# Design review: a two-helix minibinder for the histidine kinase TmoS

The target was the sensor histidine kinase TmoS from Anaerolineae bacterium, possibly only one domain of it. The binder was a 67-residue minibinder.

Target sequence: MAKILIIEDADELRDMMTTLVERMGYEVIVAADGLEGVKMAKSDQPDLIILDLMMPVASGDLTLGYIRSTEGMKDIPVVVVSAHPSARAIAEKLEAYCIEKPFGFPELKKLIDRILQPQVEE

Starting binder sequence: PPDDEDEELEEMLEILGQVQQQVRQQMNEAAAQGDEEAVDLLYRVMRRLYKIYARIVLEYLRRRRRD

Predicted complex (target, then binder):
């Protein structure tokens, strides 16, 4: 069973995402901030990271940048979930997927399934 | 059947979703104009709206596990 790390600093959002992703059939581990998330990505080696930070874009950018520059976790697929208009450009720059808030849960499920259970997707 | 509370939650989610989409549209327009202050303000509004949205989603999902 694939393991998904959710990095989200808002308790309510973290709980919502955990519930939704668990109902999709995945194991979830959670972090309340980018630093904790990077430590867990290194120690637990998740199959996918959902980066859902409600902080200024710079904090999410730094977290993703660190992941991409660190051996052992640089290739872990990342989905950036954000309402900020800069998030898509940052995700493209750092080779991450992007889902905008507000999003439909079927859209999120389709993306996660495609990444973790690919047929022809890279 | 006593699902009036479910209908109320669904209506709240629909309204909040529509408001969030309007705020997102305004934020995108402000970003296109380079108005970073407007983007920051609207982003702060969105963060608060989305926290409320999440609490309602959680309540709705928990109610669906009542059997």
């Amino acid at each position: 069973m694939a393991k998904i790390l959710i990095i989200e600093d808002a308790d309510e959002l973290r709980d919502m995402m955990t519930t939704l992703v668990e109902r999709m059939g995945y194991e979830v581990i959670v972090a309340a901030d980018g630093l904790e998330g990077v430590k867990m990505a290194k120690s637990d080696q998740p199959d996918l990271i959902i980066l859902d930070l409600m902080m200024p874009v710079a904090s999410g950018d730094l977290t993703l940048g660190y992941i991409r520059s660190t051996e052992g976790m640089k290739d872990i697929p990342v989905v950036v979930v954000s309402a900020h208009p800069s998030a898509r450009a940052i995700a493209e720059k750092l080779e991450a997927y992007c889902i905008e808030k507000p999003f439909g849960f079927p859209e999120l499920k389709k993306l996660i399934d495609r990444i973790l259970q690919p047929q022809v997707e890279e | 059947p006593p699902d009036d509370e479910d209908e109320e939650l669904e209506e709240m989610l629909e309204i909040l979703g529509q408001v969030q989409q309007q705020v997102r549209q305004q934020m995108n327009e402000a970003a296109a104009q380079g108005d970073e202050e407007a983007v920051d303000l609207l982003y702060r509004v969105m963060r608060r709206l989305y926290k409320i949205y999440a609490r309602i989603v959680l309540e709705y999902l928990r109610r669906r596990r009542r059997d």

Every structure here was computed, and the reported effects on binding come from a computed interface score, not an experiment.

In the starting model, two binder helices faced the target. Helix 1 lay along E100, K101 and P102 and the loop at A83 and P85. Helix 2 ran from the loop at L53 to M55, past H84, and down the target helix bearing E12, L13, M16, L20 and R23. The surface was therefore mostly nonpolar, with acidic spots at E12 and E100 and basic ones at K101 and R23.

Each mutant below was built on the parent sequence, meaning the best design up to that point.

## 1. N28D and R47N

Binder N28, on helix 1, only grazed the target's P85. Binder R47, on helix 2, packed against M54 and hydrogen-bonded to its backbone. Owing to these two substitutions, the complex was predicted to strengthen, and the mutant became the parent sequence. Both new side chains kept the old contacts, so they don't explain the gain directly. Elsewhere, K51 now packed on M54 and R55 formed a salt bridge with E12, which may have helped.

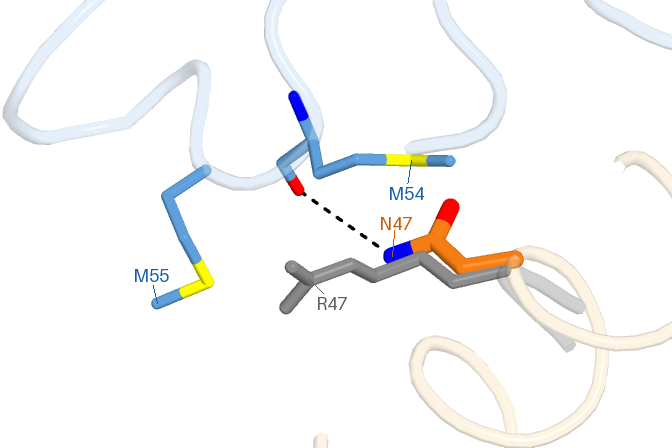
Close-up of R47N, old side chain gray and new one orange, with target residues M54 and M55 in blue. Dashes in these pictures mark polar contacts in a single prediction; only those that persist from model to model count as bonds in the text.

## 2. R24W and Y43R

Binder R24 formed a salt bridge with the target's E100, packed on E100 and P102, and hydrogen-bonded to the backbone of A83 and K101. Binder Y43 packed on A83 and H84. Relative to the parent sequence, predicted binding deteriorated sharply, and the parent stayed. The model never settled on a reliable placement, so there are no new contacts to read. Losing the positive charge opposite E100 probably contributed.

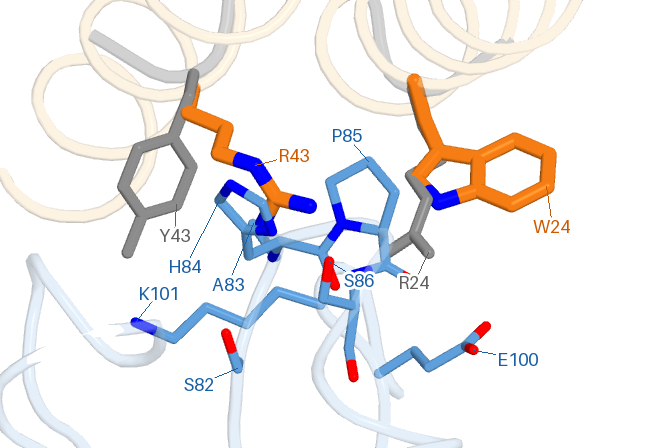
Close-up of R24W and Y43R laid onto the parent's pose, near target residues A83, H84, E100 and K101.

## 3. R24Q, Y50F, A54M and R65K

R24 had the contacts just described. On helix 2, Y50 packed on the target's L13, M16 and K101, A54 sat against E12, L13 and M16, and R65 lay near R23, a like charge. The interaction made by this mutant lost a great deal of predicted strength against the parent sequence, which was retained. No dependable pose emerged. Glutamine has no charge to offer E100, and methionine may be too large for A54's place; the four effects can't be separated.

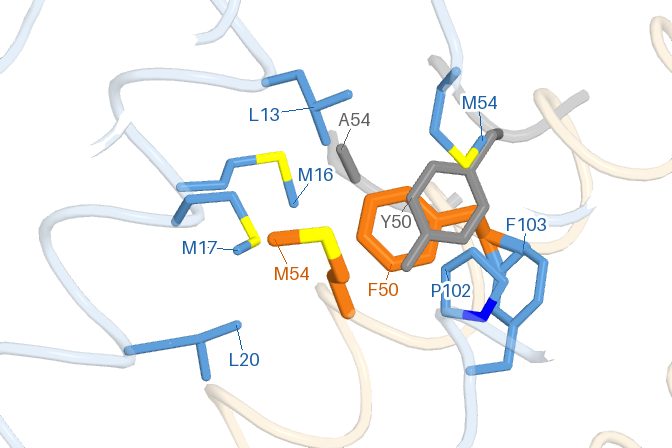
Close-up of Y50F and A54M, near target residues L13, M16, P102 and F103.

## 4. R24Y, M27E, Y43V and L61H

R24 and Y43 were as before. M27 packed on the target's P85, while L61 packed on T19, L20 and R23 and hydrogen-bonded to R23 through its own backbone. This mutant was predicted to bind the target far less tightly than the parent sequence, which carried on unchanged. Its placement was unresolved. One likely factor was M27E, which set a negative charge where a nonpolar side chain had met proline.

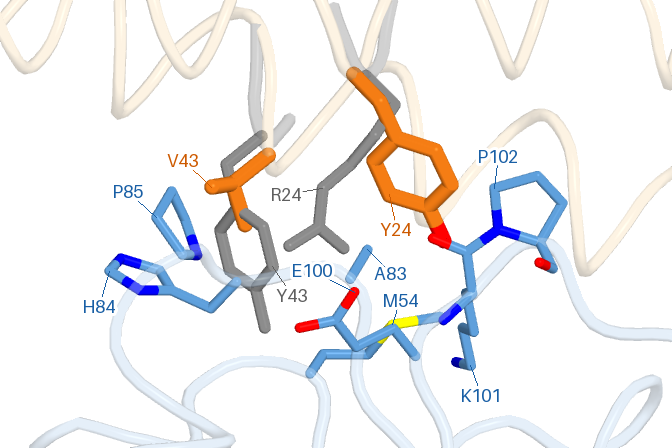
Close-up of R24Y and Y43V laid onto the parent's pose, near target residues A83, H84, E100 and P102.

## 5. Y50R and L61I

Y50 lay over the target's L13, M16 and K101; L61 covered T19, L20 and R23. Introduced together, the substitutions gave a predicted affinity that was severely compromised, so the parent sequence stood. The pose was again unreliable. An arginine at 50 would bring a positive charge close to K101, a plausible source of repulsion, though L61I can't be excluded.

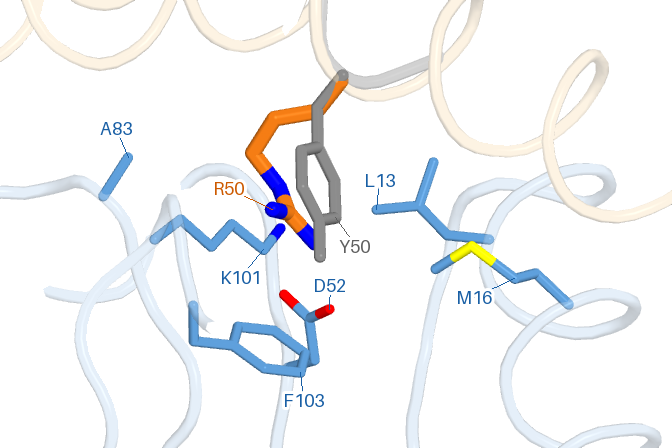
Close-up of Y50R laid onto the parent's pose, near target residues L13, M16, K101 and F103.

## 6. Q21M, M46I, A54I and R55Q

Q21 scarcely reached the target's P102, and M46 packed on A83. A54 fitted against E12, L13 and M16, and R55 held its salt bridge with E12. Introducing these four changes greatly decreased the predicted affinity for the target, and none was kept. No trustworthy contacts could be read. Extra bulk at 54 and the lost charge opposite E12 are both reasonable suspects.

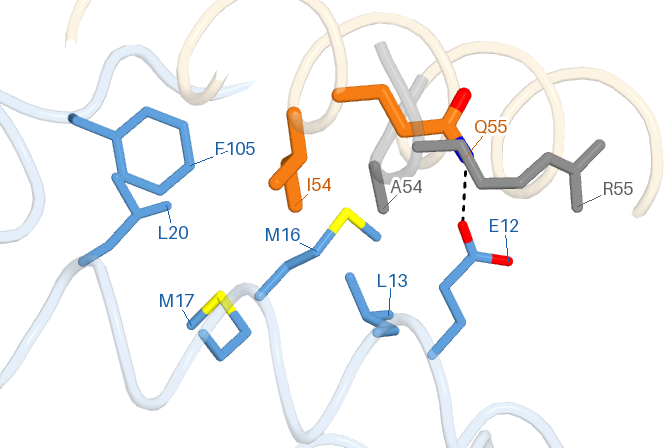
Close-up of A54I and R55Q, near target residues E12, L13, M16 and L20.

## 7. Y43W and Y50D

Y43 packed on the target's A83 and H84, and Y50 on L13, M16 and K101. With both residues replaced, the complex was predicted to stay about as strong as before, and the parent sequence was left in place. W43 kept both contacts. D50 lost M16 but gained a salt bridge with K101, and Q21 now packed on P102. Against that, R55 lost its salt bridge with E12, and L61 lost L20 and its backbone hydrogen bond to R23. These gains and losses may have offset one another.

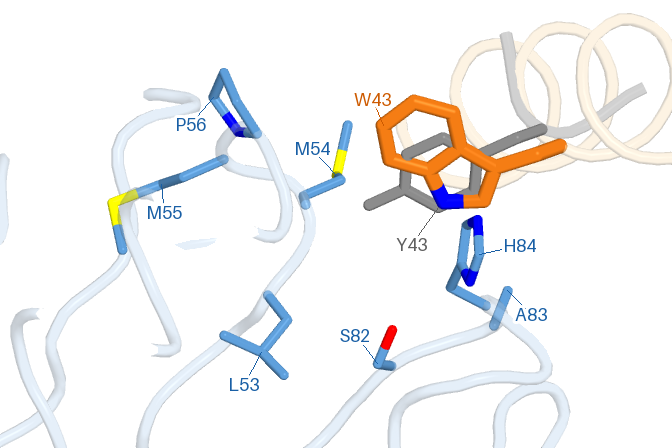
Close-up of Y43W, near target residues M54, M55, A83 and H84.

## 8. Q21L, R24M, D28E and A31Y

Q21 and D28 made only slight contact, with the target's P102 and P85 respectively. R24 held E100, P102 and the backbone of A83 and K101, while A31 packed on P85. Relative to the parent sequence, predicted binding deteriorated, and the parent was retained. L21 packed on P102, and Y31 reached S86 as well as P85. M24, however, kept only faint contact with E100, K101 and P102, and E28 came near E100. Giving up a positive charge and adding a negative one beside E100 probably outweighed the new packing.

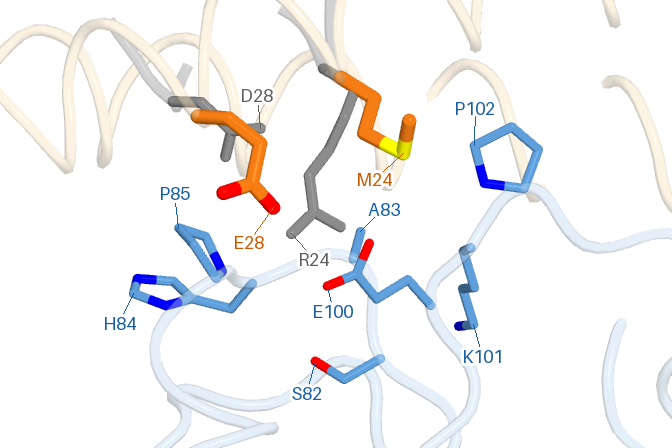
Close-up of R24M and D28E, near target residues A83, P85, E100 and P102.

## 9. G17M and L61M

G17, on helix 1, had no steady contact with the target. L61 packed on T19, L20 and R23, with its backbone hydrogen-bonded to R23. The interaction made by this mutant gained predicted strength over the parent sequence, and both substitutions were carried forward. M17 now packed on P102. M61 covered the same three residues, though without the backbone hydrogen bond. The added nonpolar contact at 17 is the likeliest reason.

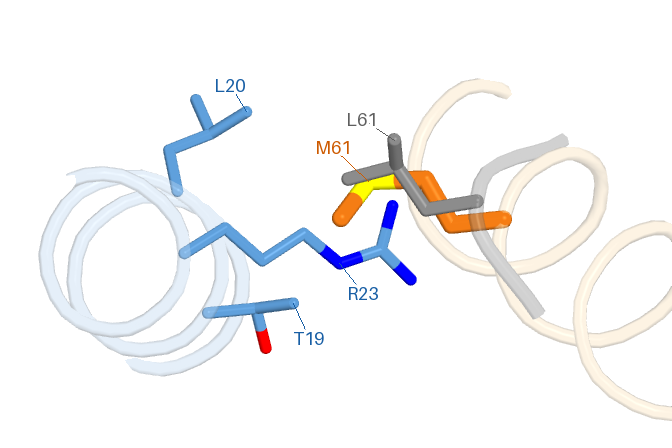
Close-up of L61M, near target residues T19, L20 and R23.

## 10. Q20N and D28A

Q20 packed on the target's P102, and D28 brushed P85. This mutant was predicted to bind the target much less tightly than the parent sequence, which remained in use. The model gave no dependable pose. Asparagine is shorter than glutamine and may not have covered P102, but the modest contacts of the original residues don't account for so large a drop.

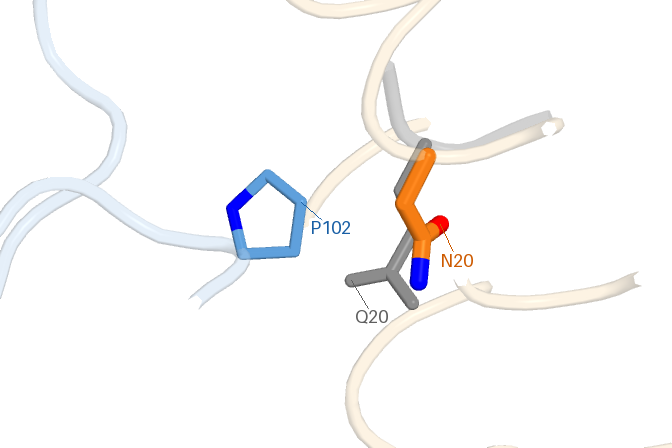
Close-up of Q20N, near target residue P102.

## 11. R24H and R55F

R24 made its salt bridge with the target's E100, its packing on E100 and P102, and its hydrogen bonds to the backbone of A83 and K101. R55 packed on E12. Together the substitutions gave a predicted affinity that was compromised, so the parent sequence was kept. H24 still hydrogen-bonded to E100 and packed on P102, but the salt bridge and backbone bonds were gone. F55 hardly met E12, where a nonpolar ring offers no matching charge.

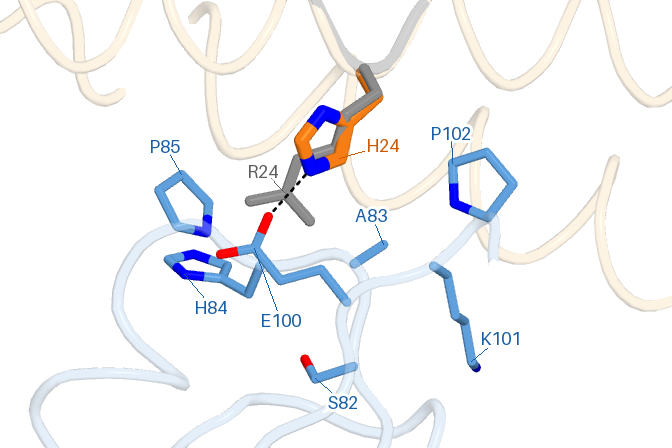
Close-up of R24H, near target residues A83, E100, K101 and P102.

## 12. Y50K and A54L

Y50 packed on the target's L13, M16, K101 and F103, and A54 on E12, L13 and M16. Introducing this pair greatly decreased the predicted affinity, and the parent sequence was unchanged. The complex had no reliable placement. Lysine at 50 would put like charges together at K101, and leucine at 54 is bulkier than alanine; either could have contributed.

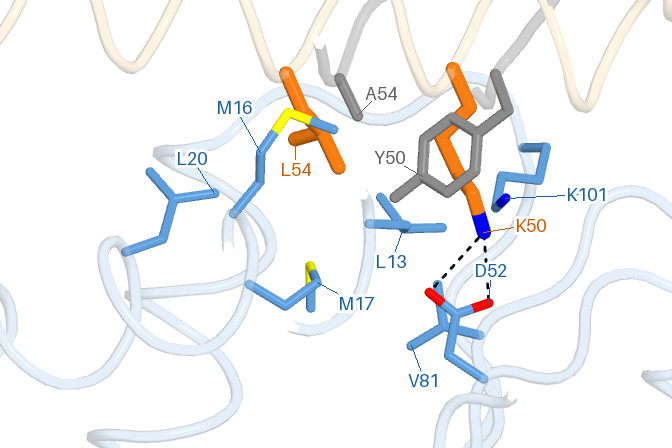
Close-up of Y50K and A54L, near target residues L13, M16, L20 and K101.

## 13. Q20E, Y43F, K51G and V57R

Q20 packed on the target's P102. Y43 hydrogen-bonded to the backbone of L53 and packed on M54, A83 and H84. K51 lay on L13 and M54, and V57 on M16 and F105. Owing to this set, the complex was predicted to weaken drastically, and the parent sequence persisted. No pose could be trusted. V57R placed a charge against two nonpolar residues, a probable but unisolated cause.

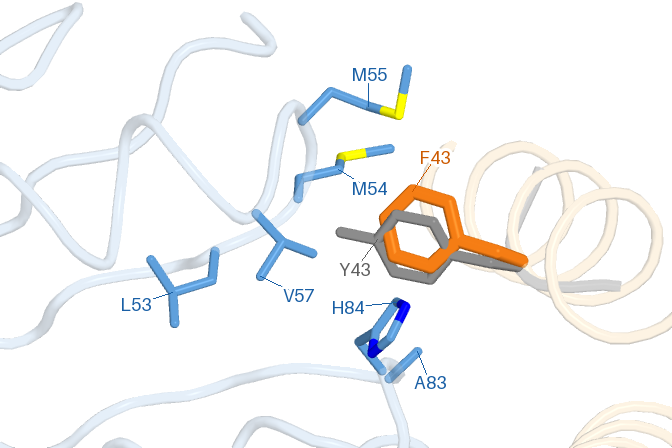
Close-up of Y43F laid onto the parent's pose, near target residues L53, M54, A83 and H84.

## 14. D28H, Y50F, K51R and M61F

D28 skimmed the target's P85, Y50 packed on L13, M16, K101 and F103, K51 on L13 and M54, and M61 on T19, L20 and R23. Relative to the parent sequence, predicted binding improved, and all four substitutions were carried forward. H28 packed on P85 and hydrogen-bonded to E100. F50 added P102, R51 paired with E12, and F61 kept M61's contacts. M17, M46 and Y53 also gained packing, on F103, P102 and M16. R24 lost its salt bridge and backbone hydrogen bonds, a cost the wider nonpolar contact and new polar links may have covered.

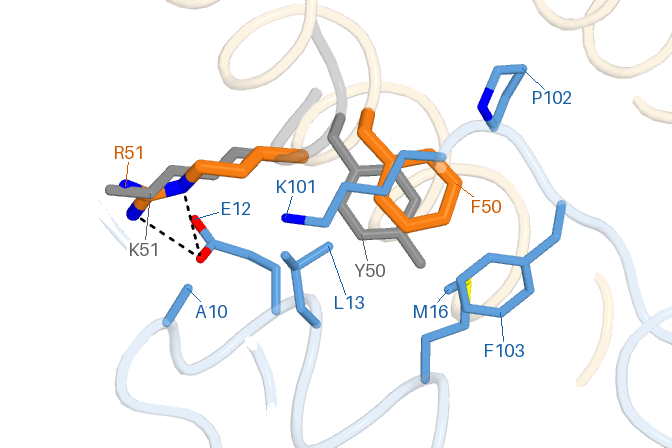
Close-up of Y50F and K51R, near target residues E12, L13, K101 and F103.

## 15. M17A, D40S, Y43L and Y53L

M17 packed on the target's P102 and F103, Y43 on M55, A83 and H84, and Y53 on M16. D40 had no steady contact. The interaction made by this mutant lost much of its predicted strength against the parent sequence, which was retained. A17 and L53 touched nothing steadily, L43 kept only A83 and H84, and F50 lost P102. R24 regained its salt bridge with E100, while M27 and V57 gained A83 and F105. The lost nonpolar contact, notably at 17, probably mattered more.

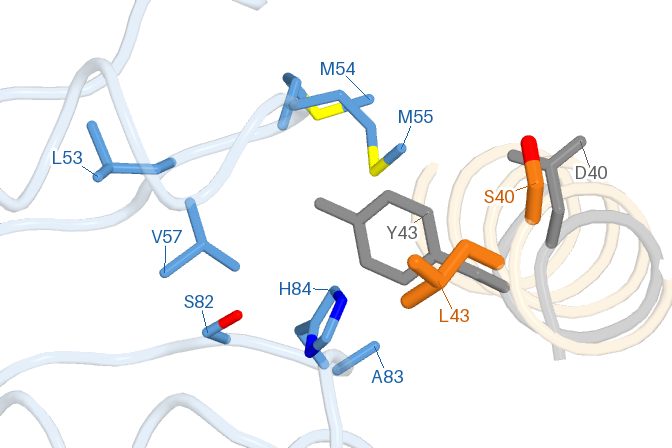
Close-up of Y43L and D40S, near target residues M54, M55, A83 and H84.

## 16. A31Y and M46V

A31 packed on the target's P85, and M46 on A83 and P102. This mutant was predicted to bind the target more tightly than the parent sequence, and it replaced the parent. Y31 spread over H84, P85 and S86, while V46 packed on A83 and K101. The larger aromatic surface at 31 is the likeliest source of the gain.

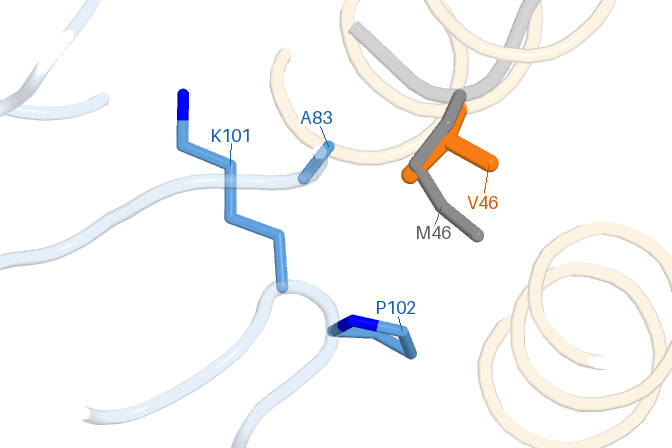
Close-up of M46V, near target residues A83, K101 and P102.

## The resulting design

The mutant from the sixteenth trial was the best overall, predicted to bind far better than the starting design. It carried G17M, N28H, A31Y, M46V, R47N, Y50F, K51R and L61F.

Final binder sequence: PPDDEDEELEEMLEILMQVQQQVRQQMHEAYAQGDEEAVDLLYRVVNRLFRIYARIVLEYFRRRRRD

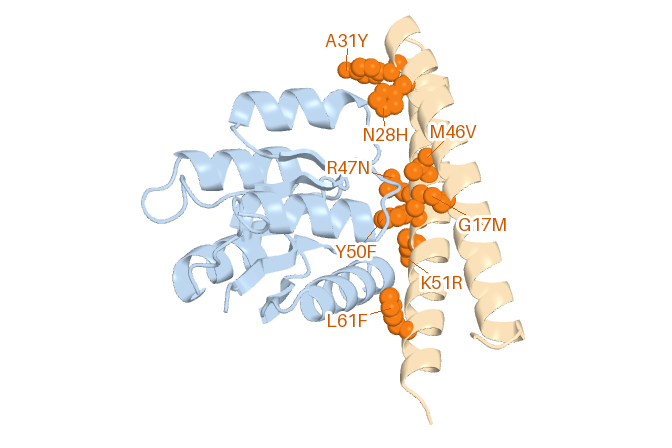
The whole final complex, target pale blue and binder pale orange, with side chains that differ from the start shown as orange spheres.

## What this target wants from a binder

Every trial combined substitutions, so these lessons are what the predictions favor, not isolated effects.

On helix 1, they favor a long nonpolar side chain at 17, over the target's P102 and F103, and arginine at 24, facing E100. All five replacements of R24 came in weaker mutants. Q20 is best left alone. Position 28 suited histidine, which could bond to E100; glutamate there brought like charges together. Tyrosine at 31 covered H84, P85 and S86 in the final design, although it also appeared in one weaker mutant.

On helix 2, position 50 wants an aromatic residue among L13, M16, K101, P102 and F103. Phenylalanine appeared in both a losing and a winning set, aspartate held level, and the positively charged arginine and lysine came only with large losses. Position 54 favors small alanine: methionine, isoleucine and leucine all accompanied steep drops. Arginines at 51 and 55 suit acidic E12. Position 61 favors methionine or phenylalanine over T19, L20 and R23, while histidine and isoleucine fared badly in company. An aromatic residue at 43 looks safest against A83 and H84, though phenylalanine there went with a large loss.

The main things to avoid are negative charge near E100, positive charge near K101, bulk at 54, and charge where M27 and V57 meet nonpolar residues.